Q: The target is the bacterial 3-deoxy-D-manno-octulosonate 8-phosphate phosphatase KdsC.

Target sequence: MKLEQRMQGIQLILSDVDGVMTSGGITYDNQGVETKTFHVRDGMGIKLWQRTGYRFGIITARSSHIVKLRMDELGVDLVRQGAENKLDIAKGIMDEMSLSLEQVCYIGDDLTDMALLENVGLSASVSDGAPEVKKVAHMVTKSAGGQGAIRELVEAILKGQNRWQELLQSYSGS

Starting minibinder: SSSDAETDAFLDASPSSKLEMESRMIRLIFLLAKYLGKERAREVRAELEAEIERLRAGGTLEEYERVFRAYLAIYREAKQ

A model of the two together, with the target as the first chain:
Amino acid sequence: MKLEQRMQGIQLILSDVDGVMTSGGITYDNQGVETKTFHVRDGMGIKLWQRTGYRFGIITARSSHIVKLRMDELGVDLVRQGAENKLDIAKGIMDEMSLSLEQVCYIGDDLTDMALLENVGLSASVSDGAPEVKKVAHMVTKSAGGQGAIRELVEAILKGQNRWQELLQSYSGS
Amino acid sequence: SSSDAETDAFLDASPSSKLEMESRMIRLIFLLAKYLGKERAREVRAELEAEIERLRAGGTLEEYERVFRAYLAIYREAKQ
Repeated sequence: MKLEQRMQGIQLILSDVDGVMTSGGITYDNQGVETKTFHVRDGMGIKLWQRTGYRFGIITARSSHIVKLRMDELGVDLVRQGAENKLDIAKGIMDEMSLSLEQVCYIGDDLTDMALLENVGLSASVSDGAPEVKKVAHMVTKSAGGQGAIRELVEAILKGQNRWQELLQSYSGS
Repeated sequence: SSSDAETDAFLDASPSSKLEMESRMIRLIFLLAKYLGKERAREVRAELEAEIERLRAGGTLEEYERVFRAYLAIYREAKQ
């Protein structure tokens, strides 16, 4: 199946957080307070995707209030933290939404993403993802994790669906 | 919660384009899945996707509105 054909069927984008939405840095201060840095262009990308009526969600092995704050800010309610088996969690989401694997896109960066990447209708890796992940992914973004990779993925899918130009026109005032 | 209020605002906003109406219809598919059983949700998805495809082929904004309102009514009844 061609990459463009895979993009046409996508109705749900699921993403890892650390190393995809962030650079993968785990940052603490001397008081043990964790921080994370998200990219503003990814935020806009998620909003553009959700404006189509399709859904965005995250699945992460870690658990962080920072992630909840960011997802709330973006209007993302499909949030699964503390995930031990990302494929099982994703299948649960798909059952709730009556979706098949062919309608799901997943973007990841490391070995814990492999089961999902090998089973979804569209798999993506960030440019600085593990070599094993990049080998199985249907596409590799030019952007690294935390550098707008989600925005790049969303644009590609919307172009493959022939919806990008219509969304652009809404921002030009026409 | 605030997400319910945001959803209602999205569904109730005045339509300005076929893209916006289509987006609301797609959002209704996922909202109905939340309140309908899995089998019924799959049926509604297939029905609404077929309507959207037909509307893309030559539907007017008024026709989009009529289909949207029919499925909005189903959603509001199911939510209660």

A: All structures and binding outcomes here are computed predictions, not experimental measurements.

Q: Is weaker binding predicted with S to T at binder position 23?

A: No, comparable binding is predicted. Serine hydrogen-bonds to the backbone of target R51 and T52 and rests against T52. Threonine keeps all but the T52 hydrogen bond, which suggests that bond matters little. The starting design remains the parent.

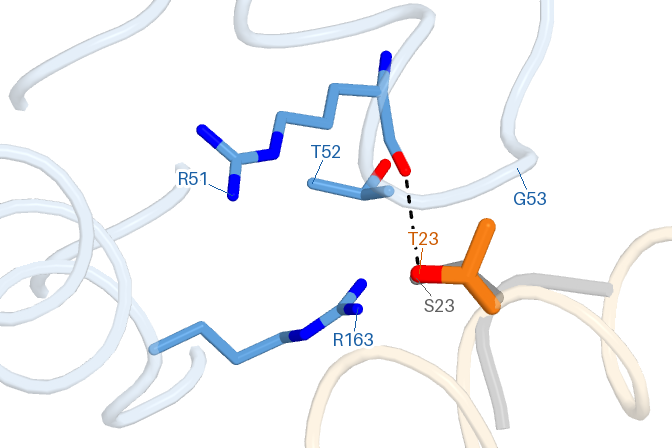
S to T at binder position 23, with the old side chain gray, the new one orange, and target R51, T52, G53 and R163 blue. In every panel, a dashed line is a polar contact in that particular model; the text goes by what most predictions agree on, which may be fewer bonds.

Q: Can I make I to N at position 26 without losing binding?

A: Yes, binding is predicted to hold steady. Both side chains lie against target G53 and Y54. Asparagine adds a hydrogen bond to the target's T52 backbone, but without a net gain here, so the parent is unchanged.

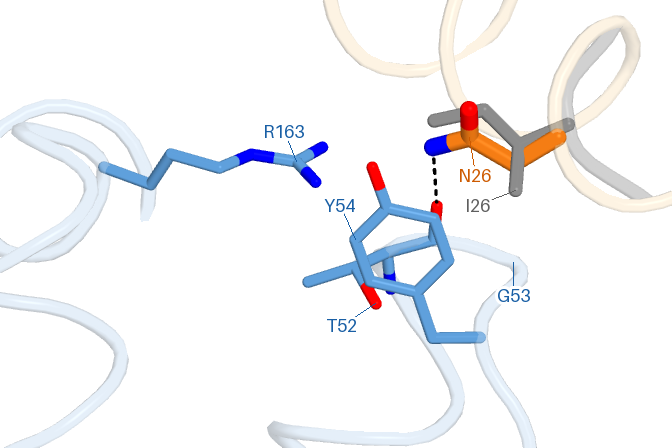
I to N at position 26, beside target T52, G53 and Y54.

Q: Does S to A at position 23 compromise recognition of the target?

A: No, predicted recognition improves, and this variant becomes the parent. Alanine still touches target T52 but gives up both of serine's hydrogen bonds, while binder F30 loses contact with target L99. Those losses don't explain the gain, though a methyl group may be cheaper to bury here than a hydroxyl.

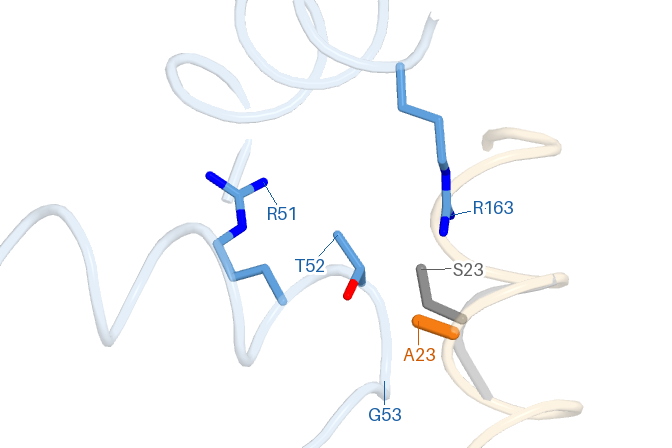
S to A at position 23, near target R51 and T52.

Q: Would swapping the parent for the variant with R to D at position 45 improve our hit?

A: No, it is a large predicted setback. Arginine hydrogen-bonds to target Q11 and the backbone of M97 and S98. With aspartate, the binder cannot be placed reliably on the target. A short acid probably cannot replace a long hydrogen-bond donor.

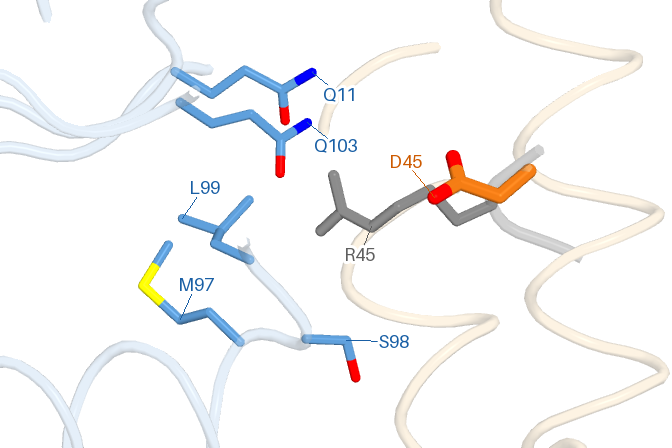
R to D at position 45, with target Q11, M97 and S98.

Q: With A23 in the parent, is I to N at position 26 expected to weaken binding?

A: No, better binding is expected, and N26 is carried forward. It again keeps isoleucine's contacts with target G53 and Y54 and bonds to the T52 backbone. This time binder F30 regains target L99, and binder R56 gains contact with target R163 and a hydrogen bond to the N162 backbone. Perhaps serine at binder position 23 competes with asparagine for T52, so the substitution pays off only once that serine is gone.

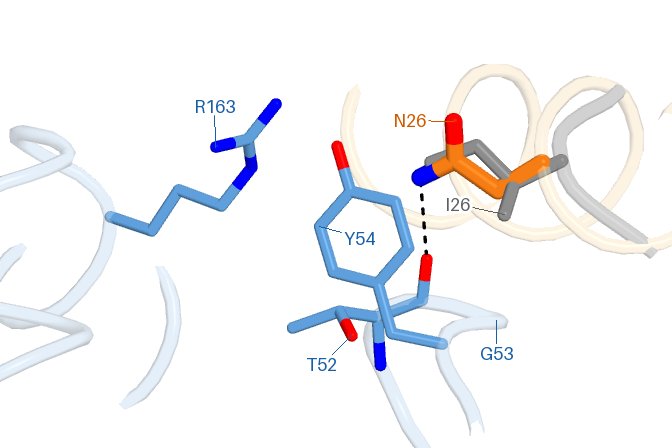
I to N at position 26, with target T52, G53, Y54 and R163.

Q: Can I order E to D at position 22 without worrying about binding?

A: No, predicted binding drops, so E22 stays. Both acids form a salt bridge with target R163, and aspartate even avoids the like charge of target E166. The contacts don't account for the loss.

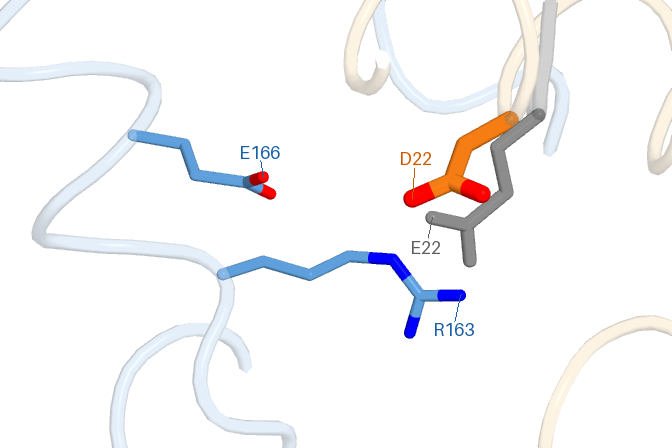
E to D at position 22, near target R163 and E166.

Q: Does I to L at position 29 compromise recognition?

A: No, modelled recognition improves greatly, making this the new parent. Isoleucine has no lasting target contact, while leucine just grazes target Q11, Y54 and M97. Binder R27 gains a hydrogen bond to the target's G53 backbone, and binder R45 trades its bond to target S98 for packing. With so little direct contact, leucine may help by letting its neighbours settle better.

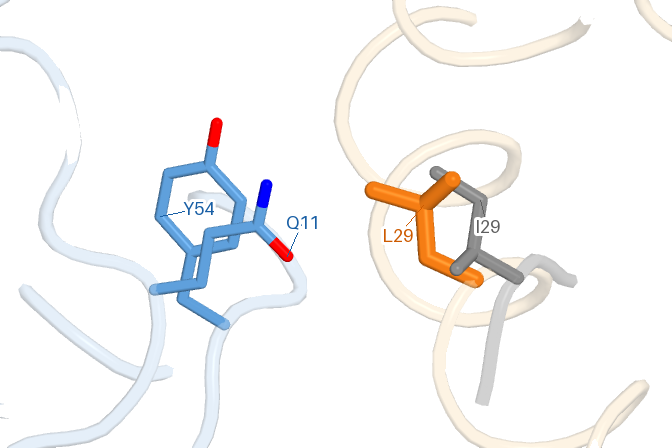
I to L at position 29, near target Q11 and Y54.

Q: Would L to F at position 19 give us a better hit than the parent?

A: No, it is predicted to be a lateral change, and L19 stays. Leucine touches target L167, and phenylalanine also reaches T52 and E166. Binder E22 is no longer near target E166, but binder R27 loses its bond to target G53, so gains and losses may cancel.

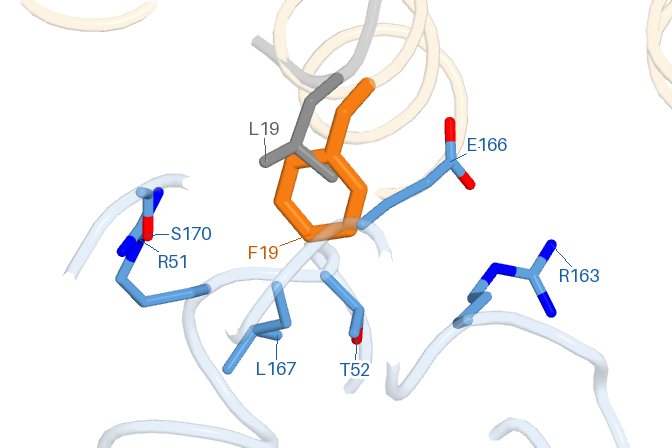
L to F at position 19, with target T52, E166 and L167.

Q: Is the variant with E to D at position 49 expected to bind less well than the parent?

A: Yes, weaker binding is predicted. Glutamate hydrogen-bonds to target Q11 and Q103, whereas aspartate reaches only Q11, probably because it is one carbon shorter. Binder R27 also loses target G53, and binder R45 returns from packing against target S98 to bonding with its backbone.

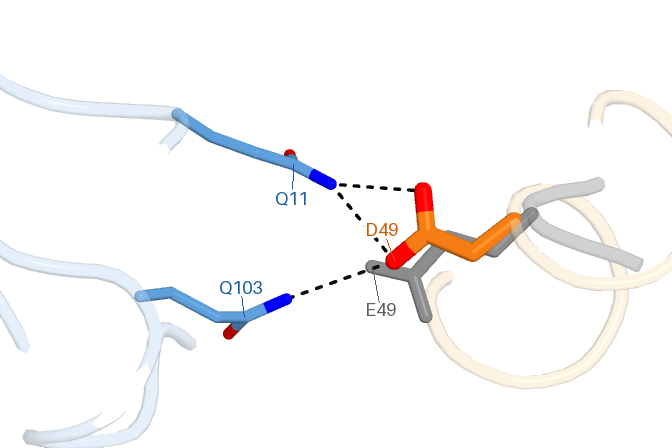
E to D at position 49, beside target Q11 and Q103.

Q: Can I make L to F at position 29 and keep binding?

A: No, binding is predicted to fall sharply. The ring brushes target M97 and S98 but lacks leucine's light contacts with Q11 and Y54. Binder R27 loses its bond to target G53, and binder R45 its packing against target S98. The ring may be too bulky for the binder to seat as before.

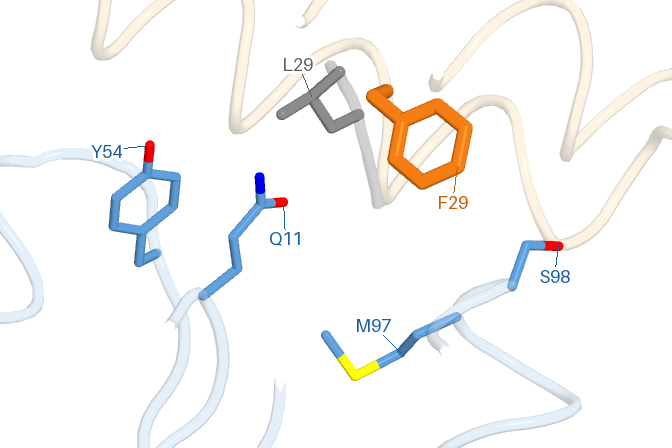
L to F at position 29, with target Q11, Y54, M97 and S98.

Q: Does R to Y at position 45 compromise recognition?

A: Yes, predicted recognition is severely compromised. In the parent, arginine bonds to target Q11 and the M97 backbone while lying along S98 and L99. The tyrosine variant has no dependable binding arrangement, suggesting that a rigid ring cannot stand in for arginine's flexible chain and multiple donors.

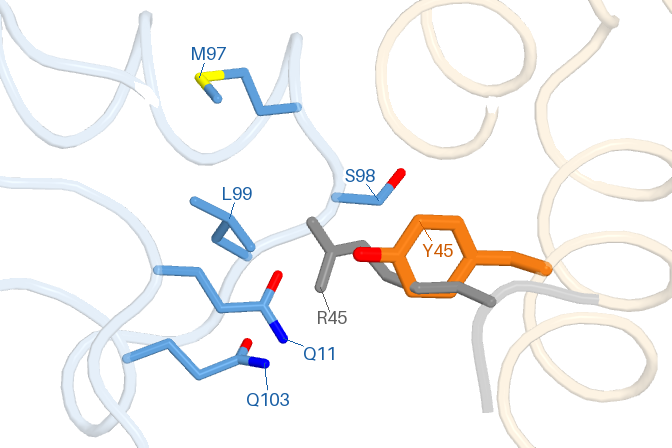
R to Y at position 45, with target Q11, M97, S98 and L99.

Q: Would replacing the parent with the variant carrying R to S at position 45 be an improvement?

A: No, the computed setback is large. Serine holds none of arginine's contacts with target Q11, M97, S98 and L99, and the bond from binder R27 to target G53 goes too. Polarity without reach appears insufficient.

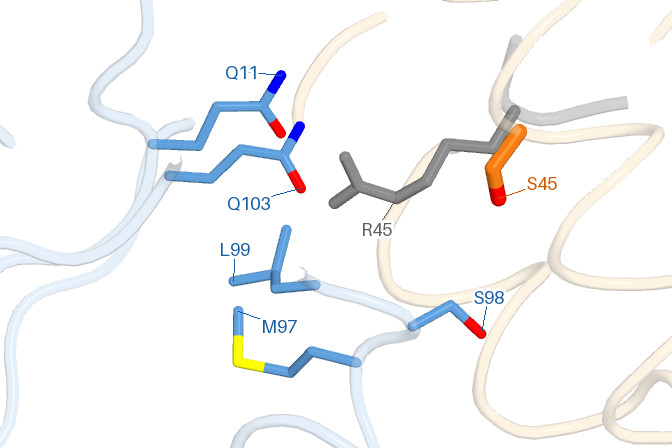
R to S at position 45, with target Q11, M97, S98 and L99.

Q: Is weaker binding expected from L to V at position 29?

A: Yes, much weaker binding is predicted. Valine loses leucine's glancing contacts with target Q11, Y54 and M97, and binder R45 shifts from packing to backbone bonding at target S98. Valine and isoleucine both branch next to the backbone and neither stays in touch with the target, so shape seems to matter as well as size.

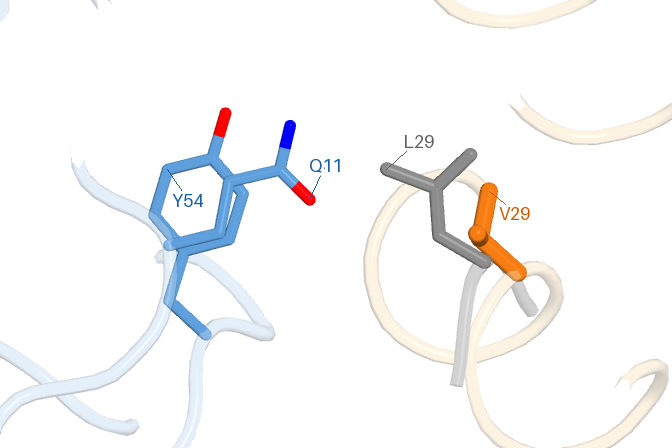
L to V at position 29, near target Q11 and Y54.

Q: Can I order N to I at position 26 without losing binding?

A: No, a steep drop is predicted. Isoleucine keeps the contacts with target G53 and Y54 but cannot bond to the T52 backbone. Binder R27 loses target G53, binder R45 loses target L99, and binder R56 exchanges a bond to the target's Q161 backbone for one to Y54. Asparagine may help hold this wider network in place.

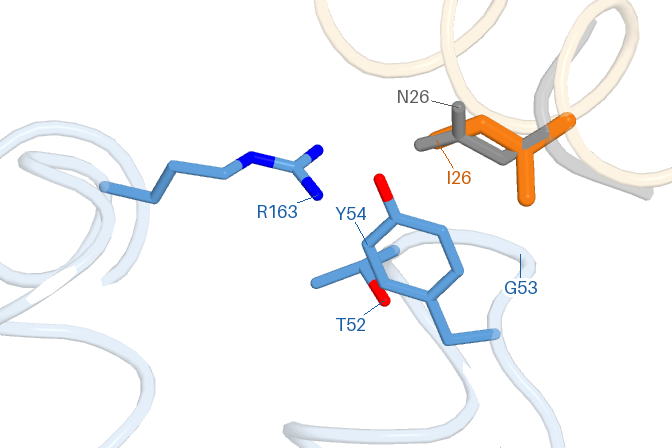
N to I at position 26, beside target T52, G53 and Y54.

Q: Does A to L at position 23 compromise recognition?

A: Yes, modelled recognition suffers badly. Leucine touches target R51 as well as T52, but binder L19, R27 and F30 lose target L167, G53 and L99, respectively. Since alanine, serine and threonine are all accommodated, the larger leucine plausibly props the helix away.

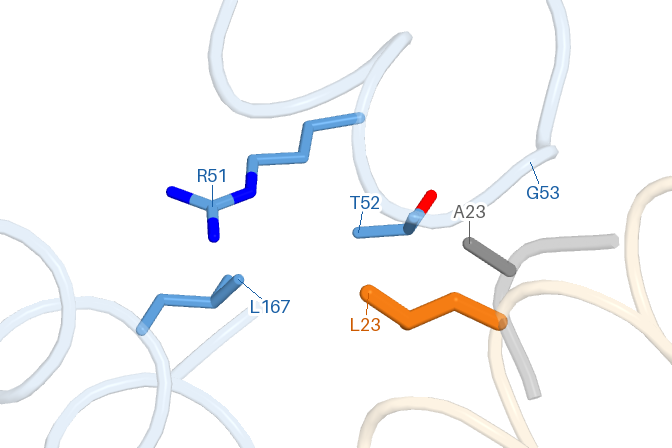
A to L at position 23, with target R51, T52, G53 and L167.

Q: Which design comes out best overall?

A: The one combining S to A at position 23, I to N at position 26 and I to L at position 29. It is predicted to bind far better than the start, with a confidently modelled interface.

Its sequence: SSSDAETDAFLDASPSSKLEMEARMNRLLFLLAKYLGKERAREVRAELEAEIERLRAGGTLEEYERVFRAYLAIYREAKQ

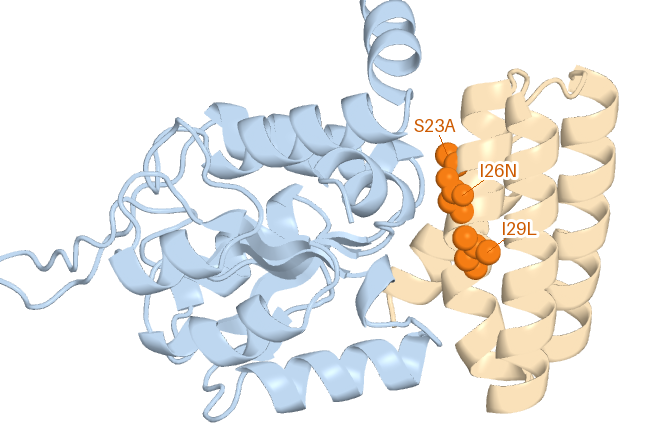
The final complex, with the target pale blue, the binder pale orange and the substituted side chains as orange spheres.

Q: What does this target want from a binder?

A: On binder helix 2, the predictions favor a small alanine at 23, asparagine at 26 alongside it to bond to the target's T52 backbone, and leucine at 29. On helix 3, they strongly favor arginine at 45, reaching target Q11 and the M97 backbone. Glutamate is preferred at 22, facing target R163, and at 49, spanning target Q11 and Q103.

Binder F30 and A33 supply packing around target M97, binder K38 pairs with target D95, and binder R56 engages target Q161 to R163 and E166, though no substitution tests these four.

The predictions argue against shortening either glutamate, replacing R45 with aspartate, tyrosine or serine, and using leucine at 23, isoleucine at 26, or isoleucine, valine or phenylalanine at 29. Extra contact from phenylalanine at 19 brings no predicted benefit.